A binder for this site on the DUF4296 domain-containing protein from a Saprospirales bacterium faces a mixed chemical problem. The target's helices expose leucine, isoleucine and valine among lysines and other polar residues, so hydrophobic surface has to be covered without stranding the charged groups beside it.

Target sequence: MSRFILFTIILILSSCNQDKTMDIDMSDEDVVAILQDVHLANSILLKYRIYERDSVSQILRSQIAEIHNISVEGIDYVMEQIQLSPAKYLALEKKTVENLKSMKDSLKLSLVVKAER

The starting design was a helical minibinder of 78 residues: SKDEFRKKMLKNLAENPLAETIAGPNIGHLIKILKEAIADGDKELVAEVKEFFRDILENGKDLDDEAEAILLEAIEEQ

The two are predicted to dock like this:
């Protein structure tokens, strides 16, 4: 009786873009604040030799976790959860970059004022 | 300490041209999002990702040639 139904996987048509759910108990502002420090830390890592980056990254991630009162694993969880929603991920990254640009502009203006004296 | 970390991050932000752009966003994941949005016909999301890539290119004065080529190719994705 080998004429068993060989439909194996046809039943589940993955209707693309199904319900992906973020499961984090944090405001968008809190997520953006973490992302800002993650972005800054990542840009510092580019200055290190490749074989130094894992060690330095662990130190920076521990400092970020301490400042934001979460675990290092919590940083990874936040990053993973926001990526489940494409539109949300993009919105959070855009806000992060906008905030960093605004902060950089303010810092540059402050440095120029000091230099002009 | 926390103060030393903050001073280090702010100094990096002020001096590093990549601090607010390419080093932070996961460009590979955003390209995946763009391709999926094109396949889904989500024209608004496509436009938003492409605009974000254009902003990176305009602000990324010191992007390496490979990163720039990847972003330019992604913007032209149909």
């Amino acid at each position: 009786m080998s004429r068993f139904i060989l439909f194996t996987i046809i039943l589940i048509l993955s209707s693309c873009n199904q319900d992906k759910t973020m499961d984090i108990d944090m405001s968008d502002e809190d997520v953006v604040a973490i992302l800002q420090d993650v972005h800054l830390a990542n840009s510092i890592l580019l200055k290190y030799r490749i074989y130094e980056r894992d060690s330095v990254s662990q130190i920076l991630r521990s400092q970020i976790a301490e400042i934001h009162n979460i675990s290092v694993e919590g940083i990874d969880y936040v990053m993973e959860q926001i990526q489940l929603s494409p539109a949300k991920y993009l919105a959070l990254e855009k806000k992060t970059v906008e905030n960093l640009k605004s902060m950089k502009d303010s810092l540059k203006l402050s440095l120029v004022v000091k230099a002009e004296r | 300490s926390k103060d030393e970390f903050r001073k280090k991050m702010l100094k990096n932000l002020a001096e590093n041209p990549l601090a607010e752009t390419i080093a932070g966003p996961n460009i590979g994941h955003l390209i995946k999002i763009l391709k999926e949005a094109i396949a889904d016909g989500d024209k608004e999301l496509v436009a938003e990702v492409k605009e974000f890539f254009r902003d990176i290119l305009e602000n990324g004065k010191d992007l390496d040639d490979e990163a720039e080529a990847i972003l330019l190719e992604a913007i032209e994705e149909q």

Its first helix lay across the target's Leu40, Ile44 and Leu107, its second met Tyr89, and its third reached Leu90 and Val97. All structures, and all gains or losses in binding, were computed rather than measured.

## Design 1

With glutamate in place of Lys8, alanine in place of Met9, arginine in place of His29 and histidine in place of Phe52, the predicted verdict for binding was improvement. Glu8 and Arg29 kept their predecessors' partners, while Ala9 held the target's Leu40 but released Ile44. His52 stayed against the target's Leu90, Lys94 and Val97, losing Glu93. No one mutation could be credited, and all four passed into the current lead.

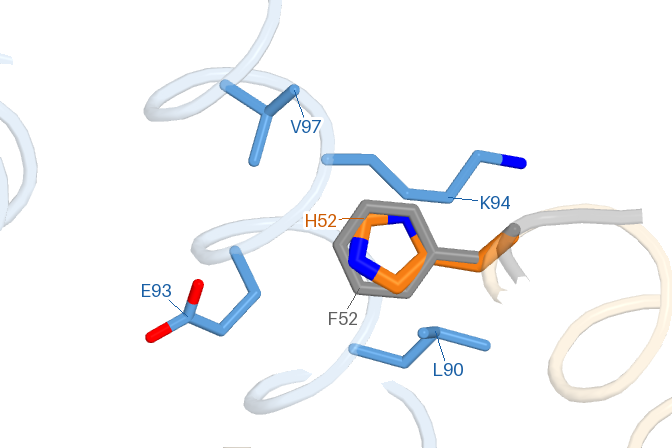
Histidine in place of Phe52 near the target's Leu90, Glu93, Lys94 and Val97, with the old side chain gray, the new orange and target residues blue. Each close-up shows one of several predicted models, with close polar atoms joined by dashes; the discussion ignores those that don't recur across predictions.

## Design 2

Applied to the current lead, phenylalanine in place of Arg6, lysine in place of Asn12, valine in place of Ile22 and methionine in place of Arg29 were predicted to be very detrimental. Phe6 forfeited a salt bridge to the target's Asp37, and Lys12 only grazed Ile44, where asparagine had rested. Val22 and Met29 kept the same partners. The lost charge pair may have contributed.

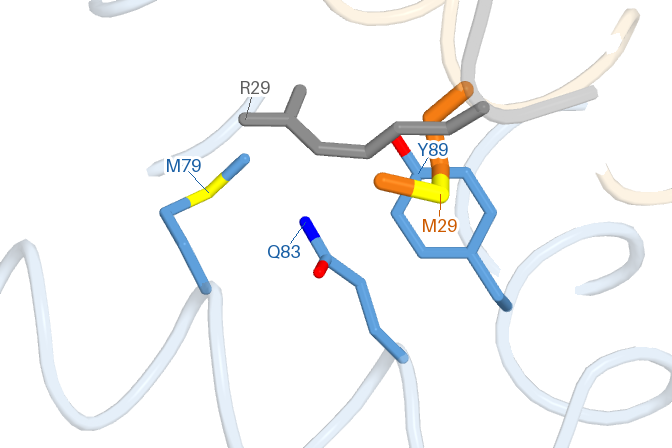
Methionine in place of Arg29, beside the target's Met79, Gln83 and Tyr89.

## Design 3

Carrying leucine in place of Phe5, the binder was expected to attach more firmly. The ring had touched a broad patch of the target, including Asp37, Ile44, Leu60 and Ile67; leucine met just Ile59 and Leu60. Meanwhile the binder's Ala9 reached the target's Ile44, and its Leu10 reached Leu40. Perhaps the smaller hydrophobic side chain let the helix seat better. This became the current lead.

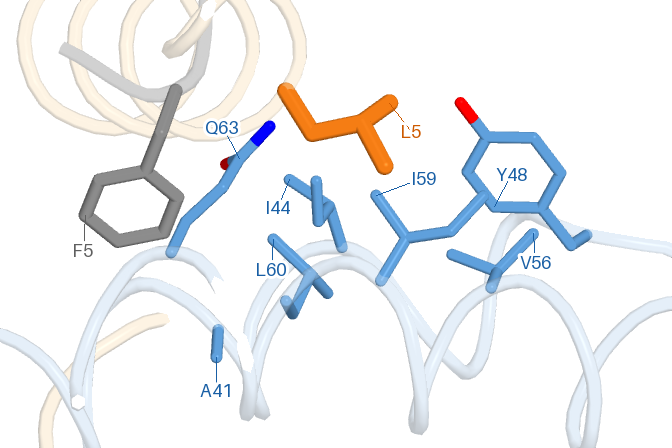
Leucine in place of Phe5, among target residues including Ile44, Ile59, Leu60 and Gln63.

## Design 4

Threonine in place of Asp3, glutamine in place of Glu8, and phenylalanine in place of both Leu13 and Leu45 gave what was likely a far poorer binder. Gln8 lost a hydrogen bond to the target's Tyr48, and Thr3 made no lasting contact. Both rings gained target partners, Leu100 and Leu107 for Phe13 and Pro86 and Leu90 for Phe45, but wider contact did not rescue the combination.

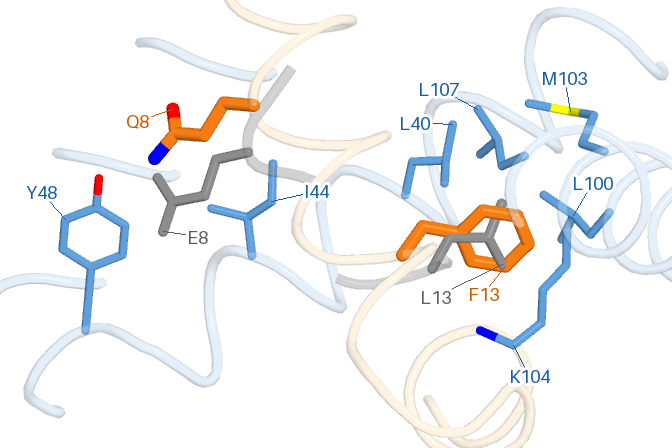
Phenylalanine in place of Leu13 and glutamine in place of Glu8, near the target's Leu40, Ile44, Tyr48 and Lys104.

## Design 5

When isoleucine was introduced in place of Pro25, the computed verdict was severe impairment. It kept proline's contact with the target's Asn42 and added His39, which does not explain the decline. Proline restricts the backbone, and may have helped shape the start of the second helix.

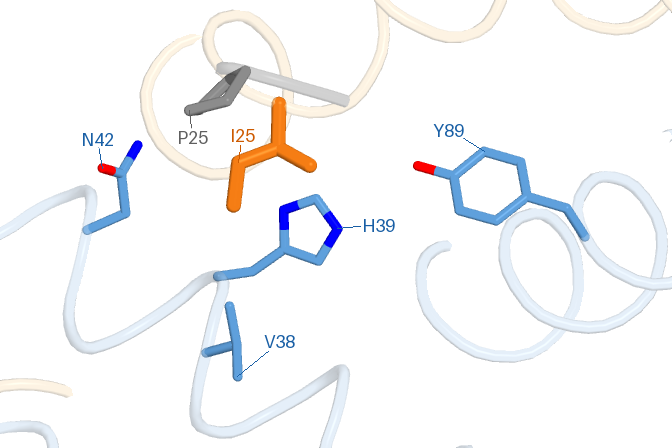
Isoleucine in place of Pro25, beside the target's His39 and Asn42.

## Design 6

Tyrosine in place of both Arg6 and Arg29, histidine in place of Asn12 and serine in place of Ala14 were predicted to be detrimental. Tyr6 could not reproduce the salt bridge to the target's Asp37, and Ser14 lost a backbone hydrogen bond to Lys104. His12 spread onto the target's Ser43 and Lys47, while Tyr29 kept Gln83 and Tyr89. The lost polar bonds plausibly outweighed the added contact.

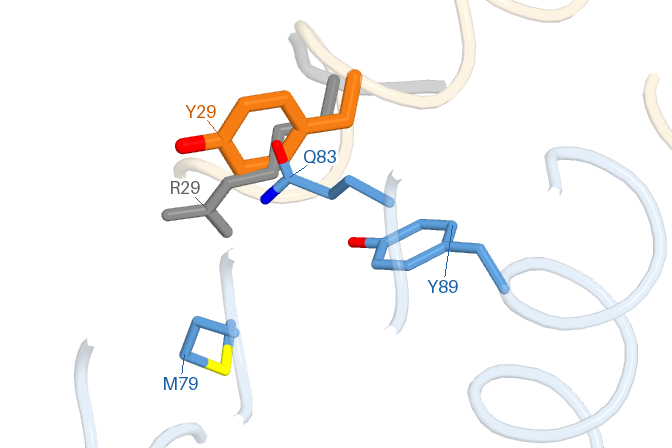
Tyrosine in place of Arg29, beside the target's Met79, Gln83 and Tyr89.

## Design 7

Carrying aspartate in place of Asn59, the binder was expected to attach much less firmly. Both side chains merely brushed the target's Lys101, so the new charge gained no salt bridge. Elsewhere, the binder's Leu5 left the target's Ile59 and its Thr21 left Leu100. The local contacts offered no clear explanation.

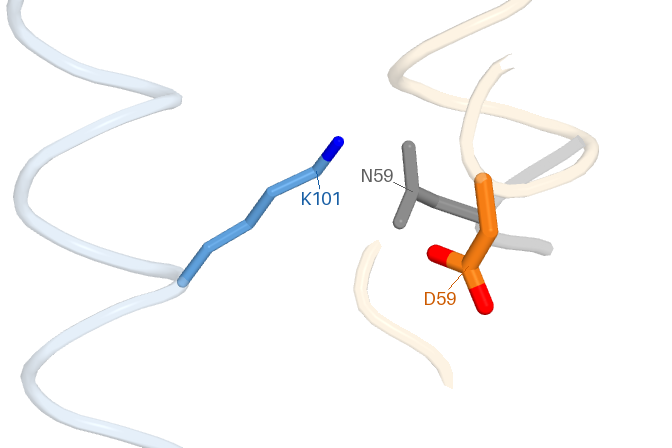
Aspartate in place of Asn59, near the target's Lys101.

## Design 8

Tyrosine in place of Leu5, isoleucine in place of Leu10, glycine in place of Ala14 and glutamate in place of Pro17 likely made a much poorer binder. Tyr5 hydrogen-bonded to the target's Asp37 and covered much of the old phenylalanine patch. Ile10, however, lost the target's Leu40 and Met103, Gly14 lost Leu107, and Glu17 found no stable partner. Thinner hydrophobic contact along the first helix may have been costly.

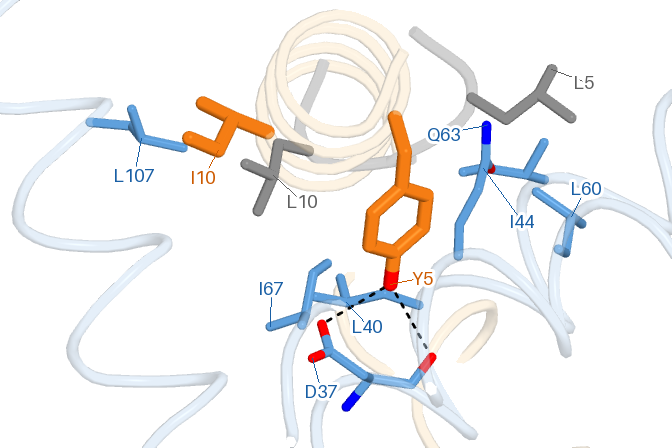
Tyrosine in place of Leu5 and isoleucine in place of Leu10, near the target's Asp37, Leu40, Leu60 and Leu107.

## Design 9

With lysine in place of both Glu4 and Glu48, asparagine in place of Ala14 and arginine in place of Asn26, the predicted verdict was severe impairment. Asn26 had hydrogen-bonded to the target's Glu93 and Ala14 had rested against Leu107, but the new complex was too uncertain for its contacts to be read. Extra positive charge facing a lysine-rich site is one possible cause.

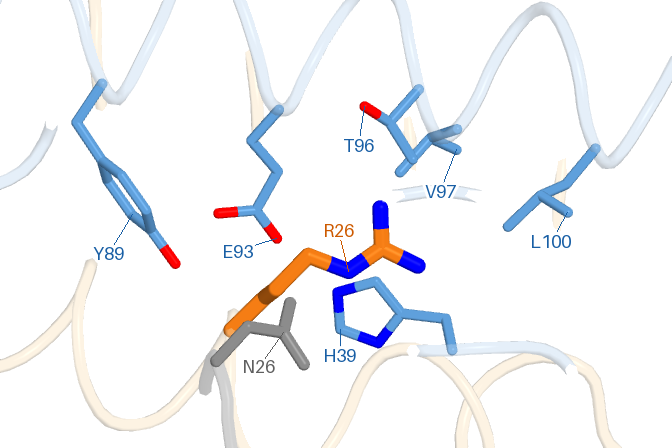
Arginine in place of Asn26, near the target's His39, Tyr89 and Glu93.

## Design 10

Phenylalanine in place of Asn59 was predicted to be strongly detrimental. The ring settled against the target's Val97 and Lys101, where asparagine had made little contact, but the binder's Leu10 lost the target's Leu40 and its Thr21 lost Leu100. Accommodating the ring may have disturbed the fit elsewhere.

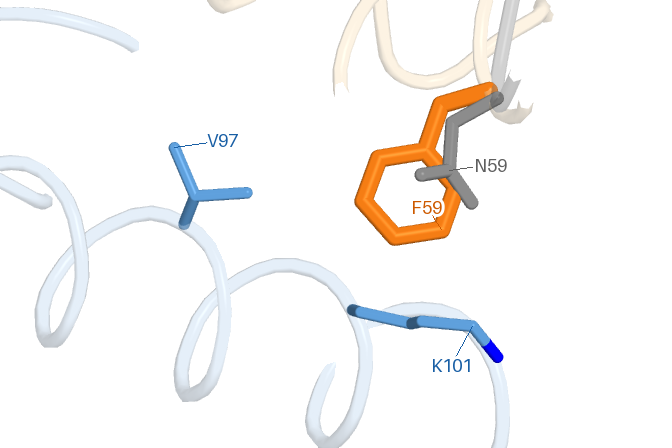
Phenylalanine in place of Asn59, beside the target's Val97 and Lys101.

## Design 11

Carrying threonine in place of Asp3, phenylalanine in place of Leu5, tyrosine in place of Ala14 and arginine in place of Leu45, the binder was expected to hold far less firmly. Phe5 spread widely again, and Tyr14 reached the target's Lys108 and Leu111 but lost the backbone bond to Lys104. Thr3 and Arg45 hardly engaged. The binder's Leu10, Asn12 and Leu13 each lost a hydrophobic partner, suggesting a displaced helix.

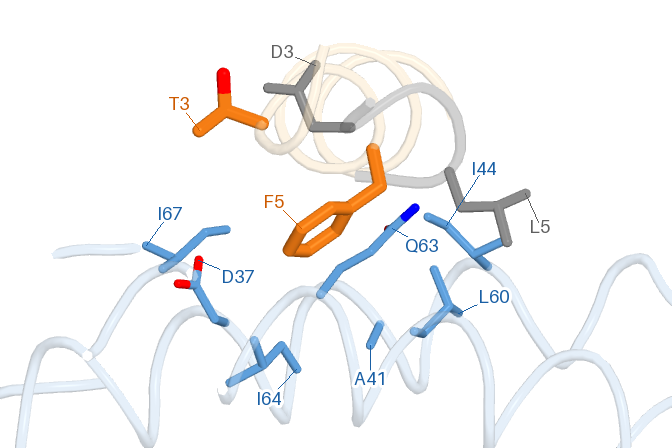
Phenylalanine in place of Leu5 and threonine in place of Asp3, near the target's Asp37, Ile44, Leu60 and Ile67.

## Design 12

Phenylalanine in place of Leu13 likely yielded a far poorer binder. The ring gained the target's Leu100, but gave up Met103 and the backbone hydrogen bond to Lys104. The binder's Thr21 also lost the target's Leu40 and Leu100. Together with design 4, this suggested that the hydrophobic patch suited leucine's shape better than a rigid ring.

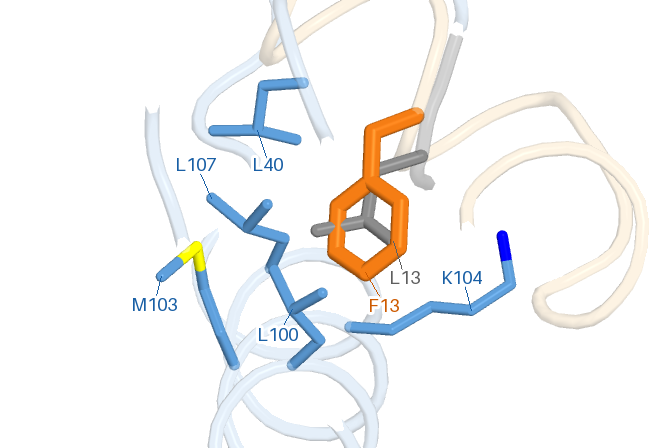
Phenylalanine in place of Leu13, among the target's Leu40, Leu100, Met103, Lys104 and Leu107.

## Design 13

When asparagine was put in place of Asp3, alanine in place of Glu4, valine in place of Arg6 and arginine in place of Glu8, the computed verdict was severe impairment. The first three made no persistent contact, so the salt bridge to the target's Asp37 disappeared. Arg8 still hydrogen-bonded to the target's Tyr48 but left Ile44. This end of the helix seemed to have lost much of its hold.

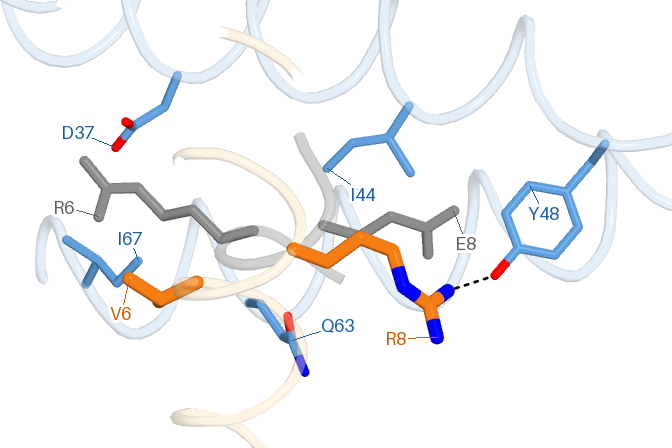
Arginine in place of Glu8 and valine in place of Arg6, near the target's Asp37, Ile44 and Tyr48.

## Design 14

Glycine in place of Glu4, isoleucine in place of Thr21, alanine in place of Asn26 and aspartate in place of Asn59 were predicted to be beneficial. Gly4 stood clear of the target, Ile21 kept only the target's Ser43, and Ala26 surrendered the hydrogen bond to Glu93. In return, Asp59 formed a salt bridge with the target's Lys104, and the binder's Asn12 hydrogen-bonded to Ser43 and Lys47.

Aspartate alone had fared badly in design 7, so its effect apparently depended on the accompanying mutations, which may have brought the lysine within reach. All four were carried into the current lead.

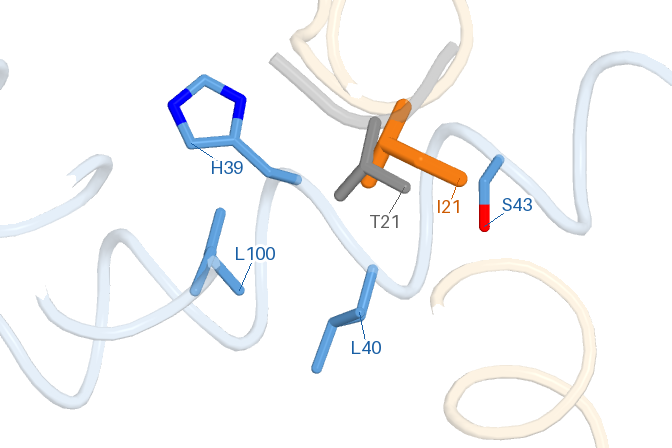
Isoleucine in place of Thr21, near the target's His39, Leu40, Ser43 and Leu100.

## Design 15

Carrying methionine in place of Ser1, serine in place of Leu5, tryptophan in place of Arg29 and leucine in place of Glu48, the binder was expected to attach much less firmly. Met1 found the target's Leu40 and Ala41, but Ser5 traded hydrophobic contact with Ile44 and Leu60 for a hydrogen bond to Gln63. Trp29 lost the hydrogen bond to the target's Tyr89, and Leu48 stayed peripheral. The binder's Asp55 and Glu58 also released the target's Lys101, suggesting widespread disruption.

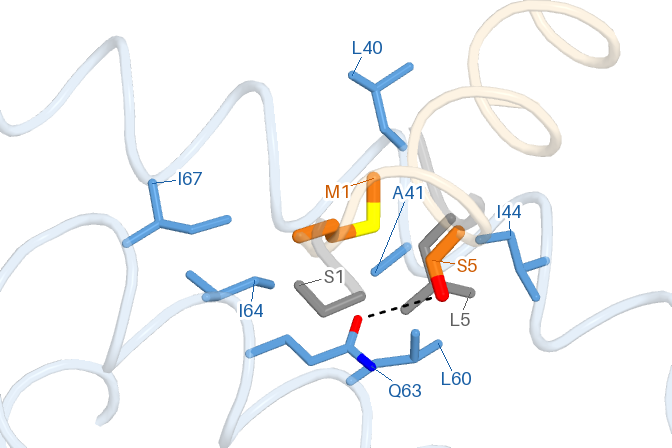
Methionine in place of Ser1 and serine in place of Leu5 near the target's Leu40, Ile44, Leu60 and Gln63, with the old binder overlaid on the new pose.

## Design 16

Valine in place of Ile22 likely produced a far poorer binder. Both touched the target's His39, but the binder's Ala23 lost its backbone hydrogen bond to that histidine, and its Asn12 lost the bond to the target's Lys47. Isoleucine's extra carbon may have helped brace the loop.

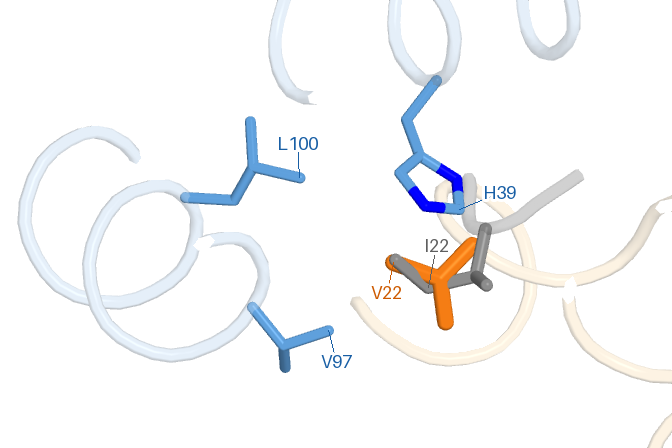
Valine in place of Ile22, near the target's His39, Val97 and Leu100.

## Design 17

With valine in place of Leu18, glycine in place of Ala23, glutamate in place of Asp55 and tyrosine in place of Ile56, the predicted verdict was severe impairment. Val18 added the target's Val97 and Leu100, but Gly23 let go of His39 and Asn42, Glu55 lost the backbone bond to Lys101, and Tyr56 left Val97. The binder's Glu58 also lost its salt bridge, so the third helix had probably loosened.

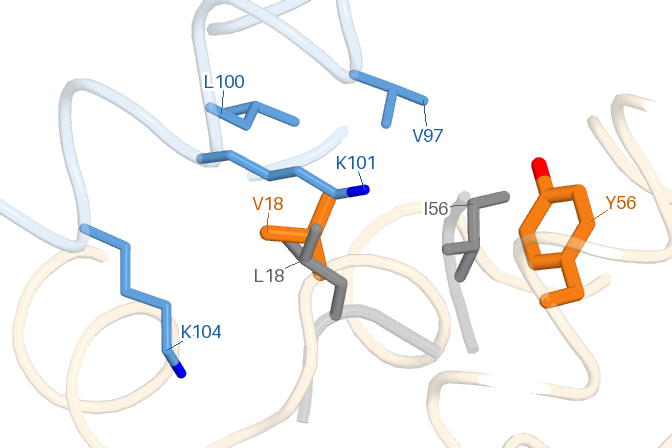
Valine in place of Leu18 and tyrosine in place of Ile56, near the target's Val97, Leu100, Lys101 and Lys104.

## Design 18

Phenylalanine in place of Asn12 was predicted to be highly detrimental. The ring lay against the target's Ser43, Ile44 and Lys47, but could not replace the amide's hydrogen bonds to the serine and lysine. Lysine and histidine had also appeared here in losing combinations, consistent with a preference for a compact hydrogen-bonding group.

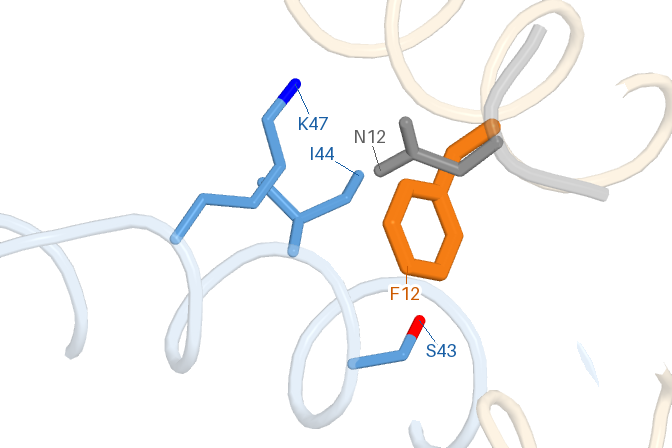
Phenylalanine in place of Asn12, beside the target's Ser43, Ile44 and Lys47.

## Design 19

Carrying phenylalanine in place of Leu5, tyrosine in place of Arg6, glutamate in place of Lys11 and leucine in place of Ile56, the binder was expected to hold far less firmly. Phe5 broadened its contacts, and Tyr6 hydrogen-bonded to the target's Asp37, which arginine no longer engaged in the current lead. Glu11 stayed off the interface, and Leu56 kept the target's Val97. The binder's Ala9 lost the target's Ile44 and its Ala23 lost His39 and Asn42, perhaps because the rings shifted the pose.

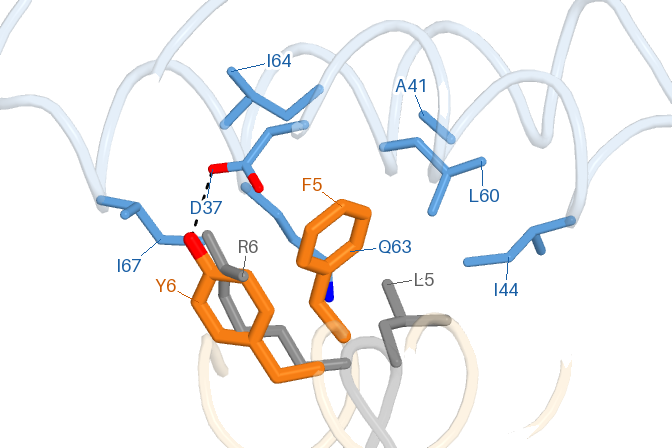
Phenylalanine in place of Leu5 and tyrosine in place of Arg6, near the target's Asp37, Ile44, Leu60 and Ile67.

## What the target wants

The best overall was design 14, which included the mutations of designs 1 and 3. It was predicted to bind far better than the starting design, with a confidently modelled interface.

Final sequence: SKDGLRKEALKNLAENPLAEIIAGPAIGRLIKILKEAIADGDKELVAEVKEHFRDILEDGKDLDDEAEAILLEAIEEQ

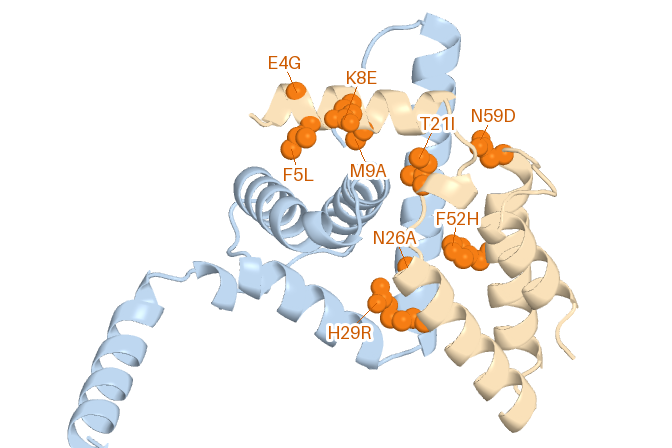
The final complex, with the target pale blue, the binder pale orange and side chains that differ from the start as orange spheres.

The predictions favored leucine at binder position 5, against the target's Ile44 and Leu60, and at 13, against Leu40, Leu100 and Met103. They favored asparagine at 12 for the target's Ser43 and Lys47, and isoleucine at 22 and proline at 25 near His39 and Asn42.

Further along, the binder's Arg29 and Leu30 met the target's Tyr89, while its His52 and Ile56 covered Val97, although none was tested alone. Acidic side chains at binder positions 51, 58 and 59 paired with the target's Lys94, Lys101 and Lys104, with aspartate at 59 favored only in combination.

The predictions argued against aromatic rings at binder positions 5, 12, 13 and 59, shortening Ile22 and replacing Pro25. Larger side chains often touched more of the target yet fared worse, and the preferred binder combined modest aliphatic groups with well-placed polar partners.